Researcher: The target is the Defective in cullin neddylation protein from Pentapetalae: MMRRSAYASKKTGQPNSTNPISCSPSDIFRTASSKASSKEMERIDNLFYSFANRSSGMIDPEGIETLCSDMEVDHTDVRILMLAWKMKAEKQGYFTLEEWRRGLKALRVDTVSKLRKALPELEKEVEISELLAT

The starting binder is this nanobody: QVQLQESGGGLVQPGGSLRLSCAASGFTYSNALWSWVRQAPGEGREWVSSIYSPDNTTYYADSVKGRFTIARDNVKNTLYLLMDSLKSDDTAVYYCARLEFIVIRIIGHYWGQGTQVTVSS

In silico complex, binder last:
């Protein structure tokens, strides 16, 4: 339940500067920034699956009501519509995993608490303007 | 059938005041975001202010905060925009809009025909 700036520690091997690469002959090392992103993405994914309908693989209207209950926000609150618009949900009333990942990364949240605390960002002029422009 | 009719526009000097009205009829669903949106000549639409029907939460564009007030009259089913300290930059056609939704599903988005506001010295 809190927002996290996505800075985790980096592990990289570096490159990259000058030392000879000690990687195996085929390649190539993985970047250290992947580990920090992987942990944030893992929390984002776990949160998705806690609300998703297993048969559809999507968060549906019932899952959205559960999310709202966990945020202590009424599911008819206009900020929930603004959230869906910010996440660019293609099917009204639903979120795919990809939409969820994109939206939560853009808001820099990986918990329900952080998502609730991010709701004021959805009330900004640019967000309301985009909702009404359709 | 939802219908929205704006009125109250006109010519006013800088620093003056106007009250816009939007009479609404034909709606049967109560959860809605009511909005004022304006369009100056040769420009795109600019959101001005909104009020969320059930709890009357209000929102204002930065350019109008402190000068404009959005309000509803539930008995008359009328939306208002009280405009004070008007500036030439406020010259535009002002539209009333009503966005109806259930949870995150938009079920209707309605616009009036607009009312002209001209602020001129």
């Amino acid at each position: 339940m809190m927002r996290r700036s996505a800075y985790a520690s980096k592990k990289t091997g570096q490159p990259n500067s000058t030392n000879p690469i000690s990687c195996s002959p085929s390649d190539i090392f993985r970047t250290a920034s992947s580990k920090a992103s992987s942990k944030e993405m893992e929390r984002i994914d776990n949160l998705f699956y806690s609300f998703a309908n297993r048969s559809s693989g999507m968060i549906d209207p019932e899952g959205i009501e559960t999310l709202c209950s966990d945020m202590e926000v009424d599911h008819t609150d206009v900020r929930i519509l603004m959230l869906a618009w910010k996440m660019k949900a293609e099917k009204q009333g639903y979120f795919t995993l990809e939409e969820w990942r994109r939206g939560l990364k853009a808001l820099r949240v990986d918990t329900v608490s952080k998502l609730r605390k991010a709701l004021p960002e959805l009330e900004k002029e640019v967000e309301i303007s985009e909702l009404l422009a359709t | 059938q939802v219908q929205l009719q704006e009125s109250g526009g006109g010519l006013v000097q800088p620093g003056g005041s106007l009250r816009l009205s939007c009479a609404a009829s034909g709606f049967t669903y109560s959860n809605a975001l009511w909005s004022w949106v304006r369009q100056a000549p040769g420009e795109g639409r600019e959101w001005v202010s909104s009020i969320y029907s059930p709890d009357n939460t209000t929102y204002y564009a930065d350019s109008v905060k402190g000068r404009f007030t959005i309000a509803r009259d539930n008995v008359k089913n009328t939306l208002y925009l009280l405009m004070d300290s008007l500036k030439s930059d406020d010259t535009a056609v002002y539209y009333c809009a009503r966005l109806e939704f259930i949870v995150i599903r938009i079920i209707g988005h309605y616009w009036g025909q607009g009312t002209q506001v001209t602020v001129s010295s």

Where do they meet?

Modeller: Every structure and binding outcome here is a computed prediction, with no experimental measurement behind it. Numbering runs sequentially along each chain, not by an antibody scheme. The site is mostly helical, with hydrophobic target residues such as Ile64, Val78, Leu81 and Leu132, and loops carrying His75, Thr76 and Gln92. The binder meets it with all three CDR loops and part of its framework. Each variant is compared with the best design so far, the reference.

Researcher: Binder Phe101 rests on target Val78 and Leu81, and binder His109 on target Leu132. Does binding rise after Phe101 to Ile with His109 to Leu?

Modeller: No, predicted binding falls sharply. No reliable bound arrangement emerges, so contacts cannot show which mutation is responsible.

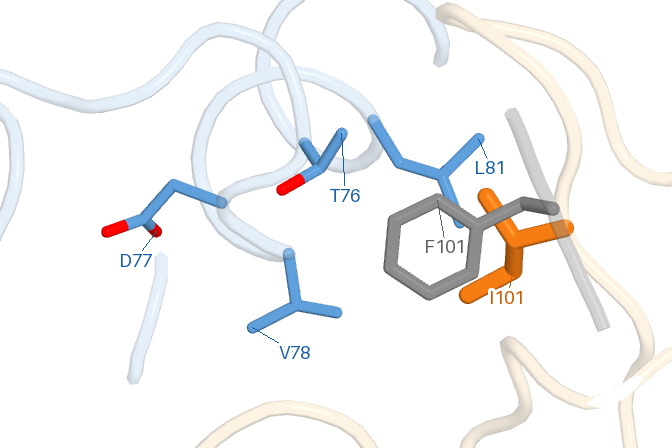
Phe101 to Ile near target Val78 and Leu81, with the old side chain gray, the new one orange and target residues blue. Only one of the repeated predictions is pictured each time, with dashes for its possible hydrogen bonds; a bond that most other predictions lack is treated as absent in the text.

Researcher: Does Phe101 to Val alone, against the same target pair, improve or worsen binding?

Modeller: It is predicted to worsen it greatly, again leaving the binder's placement uncertain. A small branched side chain probably cannot cover Val78 and Leu81 as an aromatic ring does.

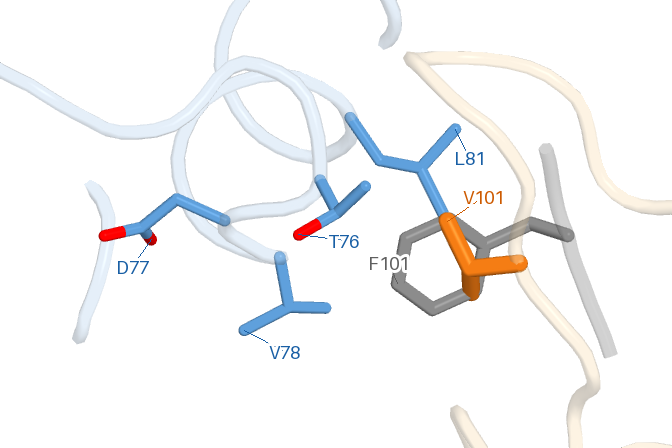
Phe101 to Val near target Val78 and Leu81.

Researcher: In CDR3, Arg105 lies against target Gln92. Does the Arg105 to Thr variant outperform the reference?

Modeller: No, predicted performance is on par, and Arg105 stays. Threonine also touches Gln92, suggesting that this contact needs neither length nor positive charge.

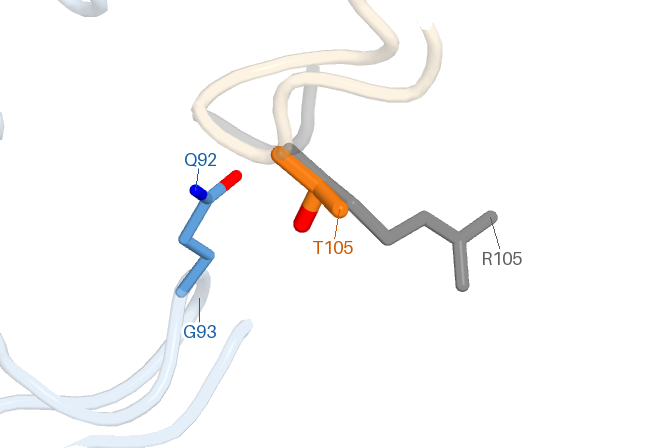
Arg105 to Thr beside target Gln92 and Gly93.

Researcher: Leu99, also in CDR3, touches target Leu131. Does Leu99 to Ile reduce affinity?

Modeller: Yes, predicted affinity decreases, and there is no dependable complex to inspect. The residues are isomers, so side-chain shape probably matters here.

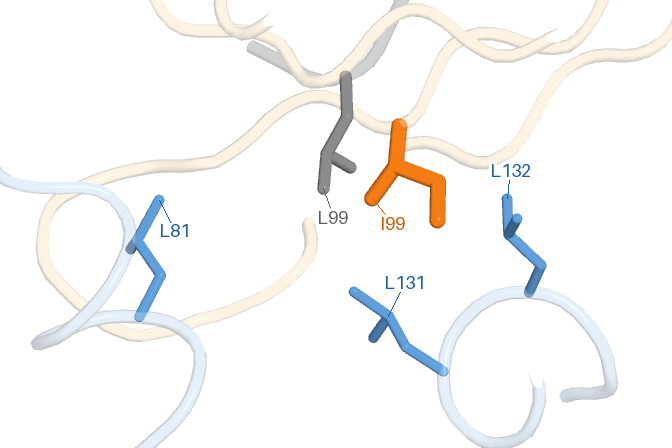
Leu99 to Ile near target Leu81, Leu131 and Leu132.

Researcher: Ser35 in CDR1 meets target Leu132, and Tyr59 in CDR2 meets target Glu123 and Ile128. Suppose Ser35 to Trp and Tyr59 to Val are introduced. What happens?

Modeller: Binding is expected to weaken greatly, and the binder cannot be placed with confidence. Tryptophan may crowd Leu132, or valine may fall short of the tyrosine's partners.

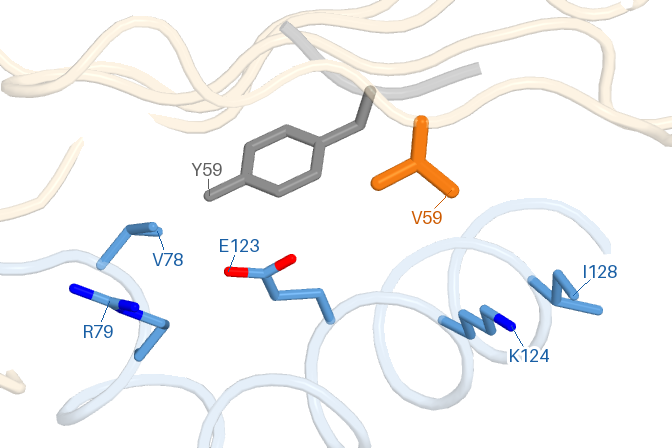
Tyr59 to Val near target Glu123 and Ile128.

Researcher: Binder Phe101 covers target Val78 and Leu81, while binder Ile104 sits among target Ile64, Ile80, Leu81, Ala84 and Gly93. How do Phe101 to Trp and Ile104 to Val alter recognition?

Modeller: Predicted recognition improves greatly, and this variant becomes the reference. Trp101 keeps the hydrophobic contacts and adds a hydrogen bond to the target's Thr76 backbone, while Val104 gives up only Leu81. Binder Asn31 and Tyr59 gain hydrogen bonds to that backbone and target Glu123, respectively. An indole, with its broad face and NH donor, plausibly suits a hydrophobic patch edged by backbone, but neither mutation can take sole credit.

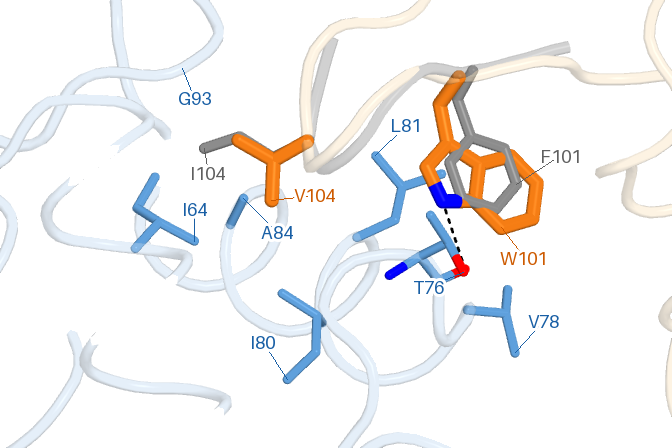
Phe101 to Trp and Ile104 to Val among target Ile64, Thr76, Val78 and Leu81.

Researcher: In CDR3, Val103 touches target Ile64 and His75, and Ile106 touches target Trp85 and makes a backbone hydrogen bond to target Gln92. Does binding rise after Val103 to Tyr with Ile106 to Val?

Modeller: No, it falls in the prediction. Tyr103 extends its reach to target Glu65 and Cys68 and bonds with His75, backbone to backbone. Val106 keeps the Gln92 bond but trades Trp85 for target Leu81. Losing Trp85 or accommodating the tyrosine may cost more than the new contacts return.

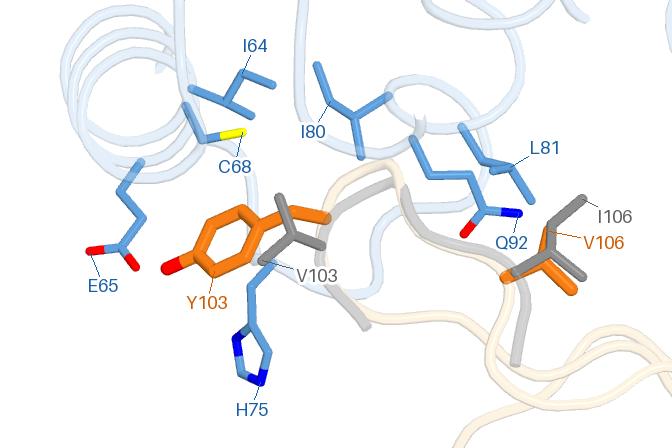
Val103 to Tyr and Ile106 to Val among target Glu65, Cys68, His75, Leu81 and Gln92.

Researcher: Binder Trp101 engages target Thr76, Val78 and Leu81, and binder Val103 meets target Ile64 and His75. Is it fair to say that Trp101 to Ile with Val103 to Gly outperforms the reference?

Modeller: No, it is predicted to underperform badly, with no trustworthy binding mode. That fits the earlier losses of the ring at 101, though glycine may also loosen the loop.

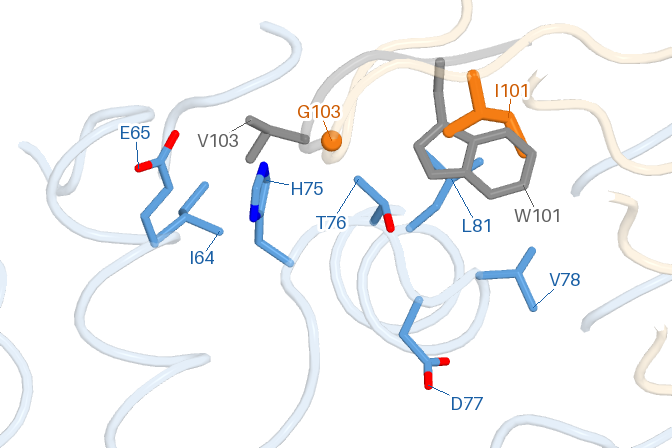
Trp101 to Ile and Val103 to Gly near target Ile64, His75, Val78 and Leu81.

Researcher: At that same contact with target Ile64 and His75, does Val103 to Thr reduce affinity?

Modeller: No, computed affinity increases, making this the reference. Thr103 still touches Ile64 and now hydrogen-bonds to His75, and binder His109 gains a bond to target Thr134. Threonine likely works by keeping valine's shape while offering the histidine a hydroxyl.

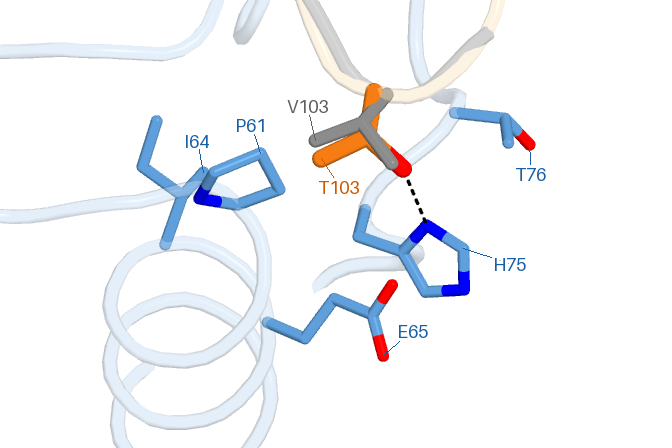
Val103 to Thr beside target Ile64 and His75.

Researcher: Thr103 now holds those target residues, Ile64 and His75, and binder His109 holds target Leu132 and Thr134. What would happen with Thr103 to Gly and His109 to Asp?

Modeller: Modelled binding would weaken severely. Gly103 only grazes target His75 and Thr76, and Asp109 hardly reaches Thr134. Both positions lose packing and hydrogen bonding, so either could be responsible.

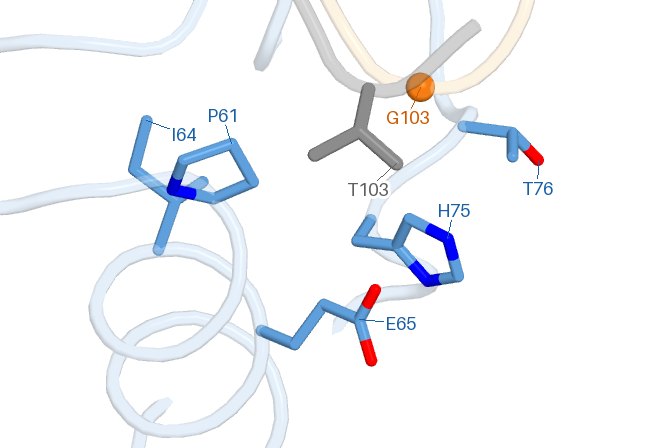
Thr103 to Gly near target Ile64, His75 and Thr76.

Researcher: With binder Leu99 on target Leu131 and binder Thr103 on target Ile64 and His75, how do Leu99 to Phe and Thr103 to Tyr alter recognition?

Modeller: Predicted recognition becomes far worse. Phe99 leaves Leu131 for target Leu81 and Leu132. Tyr103 again reaches target Glu65 and Cys68, bonding to His75 only through the backbone. The larger rings may shift CDR3 out of its preferred fit.

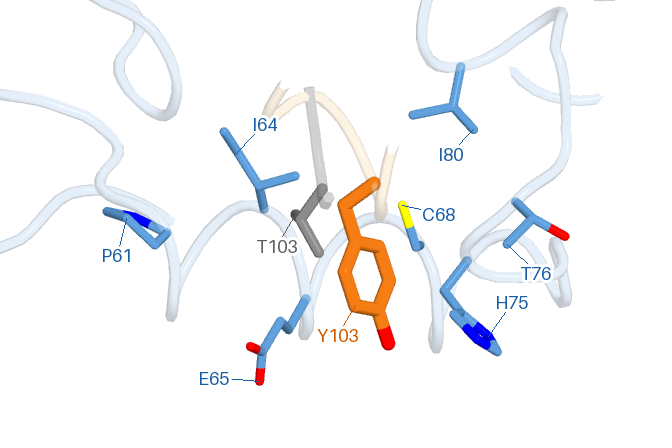
Thr103 to Tyr among target Ile64, Glu65, Cys68 and His75.

Researcher: In CDR2, Tyr52 bonds to the target's Thr76 backbone and lies on its Asp77 and Val78, while Tyr59 bonds to target Glu123 and touches Ile128. Does binding rise after Tyr52 to Gln with Tyr59 to Gly?

Modeller: No, it is predicted to fall steeply. Gln52 bonds to the Thr76 and Val78 backbones but leaves Asp77, and Gly59 has no lasting contact. Lost aromatic packing at either position is a likely cause.

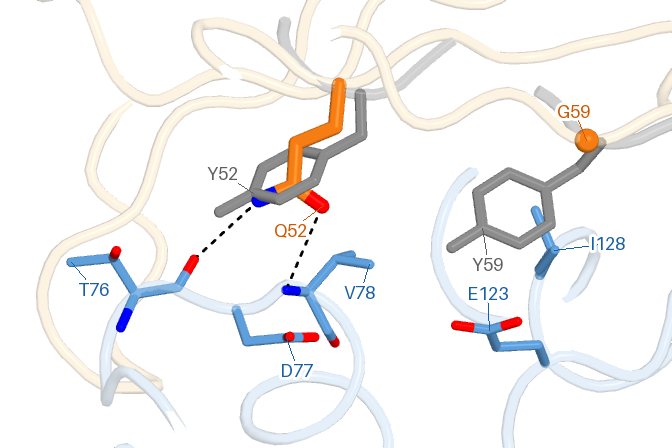
Tyr52 to Gln and Tyr59 to Gly near target Thr76, Val78, Glu123 and Ile128.

Researcher: Leu33 in CDR1 touches target Val78, and binder Tyr52 spans target Thr76 through Val78. Does Leu33 to Ile with Tyr52 to Arg reduce affinity?

Modeller: Yes, predicted affinity drops a long way. Ile33 adds target Leu132, and Arg52 forms a salt bridge with target Glu123 but lacks the Thr76 bond. Binder Asn31 and His109 also lose their contacts. The charge pair apparently cannot offset these losses.

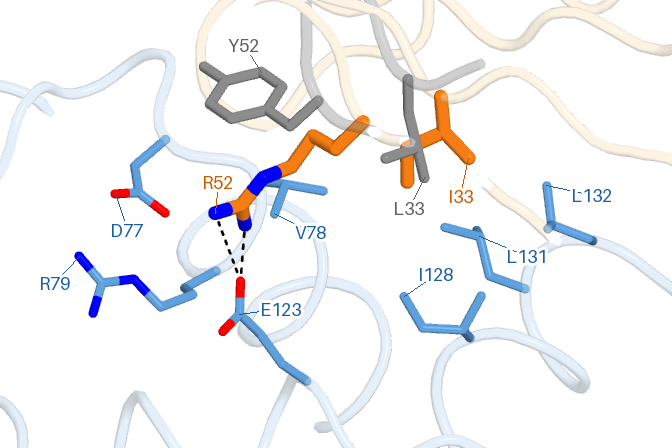
Leu33 to Ile and Tyr52 to Arg near target Val78, Glu123 and Leu132.

Researcher: Binder Ser35 now just brushes target Leu132, and binder Ile106 engages target Trp85 and Gln92. Suppose the mutations are Ser35 to Thr and Ile106 to Phe. What follows?

Modeller: Binding is expected to be much weaker. Thr35 settles against Leu132, but Phe106 has no stable partner, and binder Thr103 slips off target Ile64. The ring may not fit where isoleucine does, though its effect is not isolated.

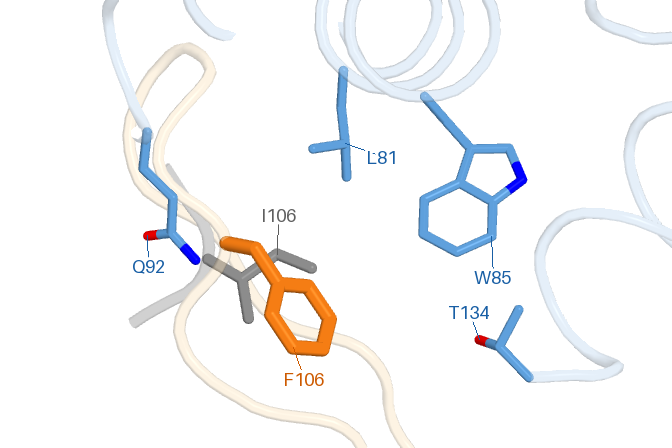
Ile106 to Phe near target Leu81, Trp85 and Gln92.

Researcher: Ser30 in CDR1 has no consistent target contact, while binder Val104 sits against target Ile64, Ile80, Ala84 and Gly93. How do Ser30 to Asp and Val104 to Ala alter recognition?

Modeller: Modelled recognition improves, and both mutations join the reference. Ala104 gives up that packing but forms a backbone-to-backbone hydrogen bond with Gly93. Binder Tyr52 gains a bond to the target's Val78 backbone, while binder His109 loses its bond to target Thr134. A smaller side chain may let the loop sit closer. Asp30 stays unengaged, so contacts cannot explain any share it has.

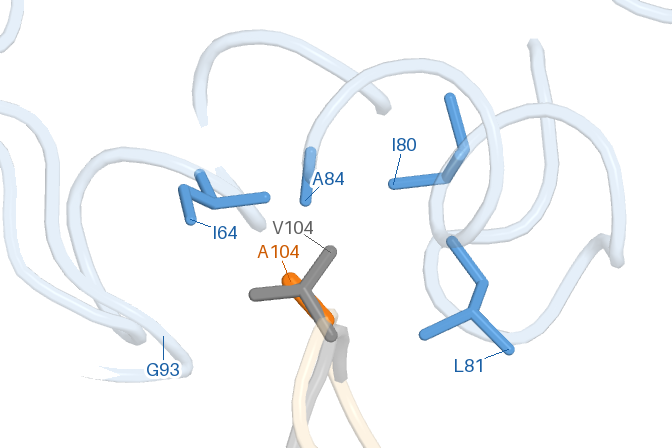
Val104 to Ala among target Ile64, Ile80, Ala84 and Gly93.

Researcher: Binder Trp101 still bonds to the target's Thr76 backbone and covers its Val78 and Leu81. Does the Trp101 to Tyr variant outperform the reference?

Modeller: No, its predicted performance is far lower. Tyr101 keeps those partners, adds target Asp77 and bonds to the Val78 backbone, so local contacts do not explain the loss. Framework residues Trp47 and Asp62 lose their hold on target Glu125, suggesting that the whole binder shifts.

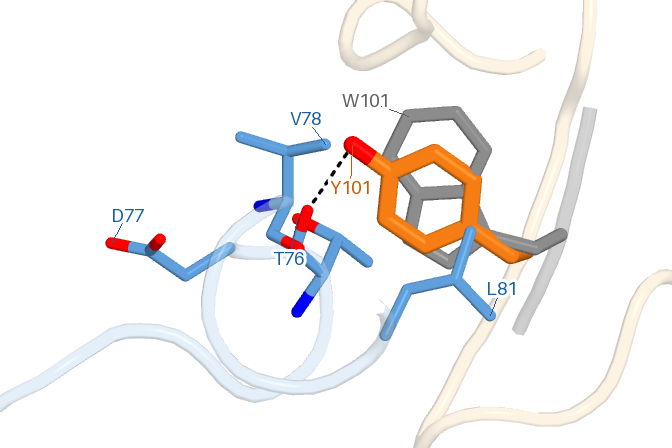
Trp101 to Tyr beside target Thr76, Asp77, Val78 and Leu81.

Researcher: Binder Tyr52 bonds to the target backbone at Thr76 and Val78, and rests on target Asp77 and Val78. Does Tyr52 to Phe reduce affinity?

Modeller: Yes, computed affinity decreases, so tyrosine stays. Phe52 keeps only the packing against Val78. Since just the hydroxyl is removed, its hydrogen bonds probably account for the difference.

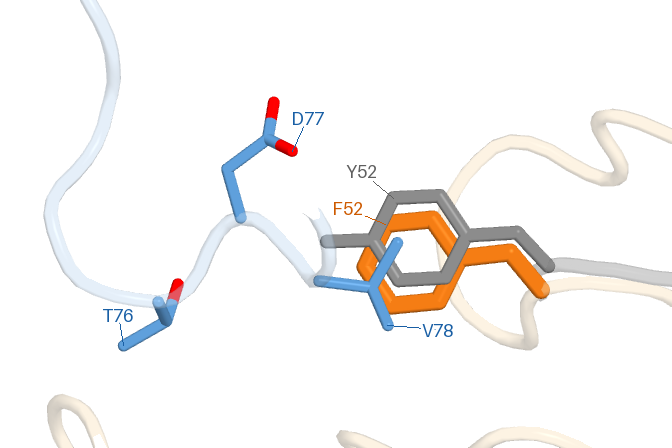
Tyr52 to Phe beside target Thr76, Asp77 and Val78.

Researcher: Which design is best overall?

Modeller: The one carrying Ser30 to Asp, Phe101 to Trp, Val103 to Thr and Ile104 to Ala: QVQLQESGGGLVQPGGSLRLSCAASGFTYDNALWSWVRQAPGEGREWVSSIYSPDNTTYYADSVKGRFTIARDNVKNTLYLLMDSLKSDDTAVYYCARLEWITARIIGHYWGQGTQVTVSS

It is predicted to bind far better than the starting nanobody, with a confidently modelled interface.

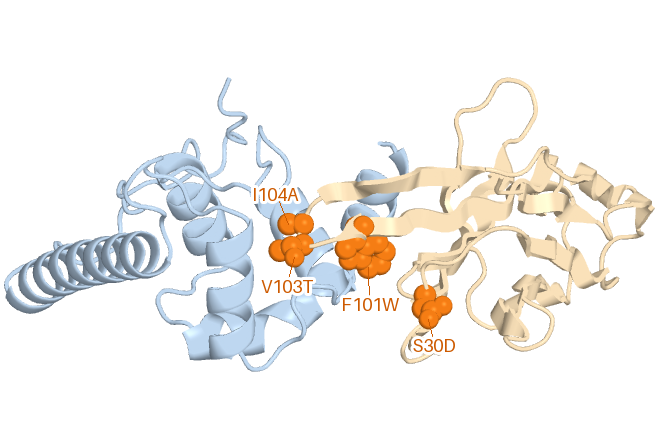
The final complex, with the target pale blue, the binder pale orange and side chains that differ from the start as orange spheres.

Researcher: What does this target want from a binder?

Modeller: The predictions favor aromatic residues that cover the patch around target Val78 while bonding to the nearby backbone: tryptophan at binder position 101 and tyrosine at 52. Further along CDR3 they favor small residues, with threonine at 103 for target Ile64 and His75, and alanine at 104 beside target Gly93, although alanine's gain is not separated from that of Asp30.

They also favor keeping Leu99 against target Leu131 and, on the evidence of paired mutations only, Ile106 against target Trp85, Tyr59 against target Glu123 and Ile128, and His109 against target Leu132. Binder position 105 accepts arginine or threonine.

They disfavor small aliphatic residues or tyrosine at 101, isoleucine at 99 and loss of the hydroxyl at 52. Variants with glycine or tyrosine at 103 also fare poorly, always alongside another mutation. Extra local contacts are an unreliable guide, since predicted binding often falls when they come at the expense of contacts elsewhere.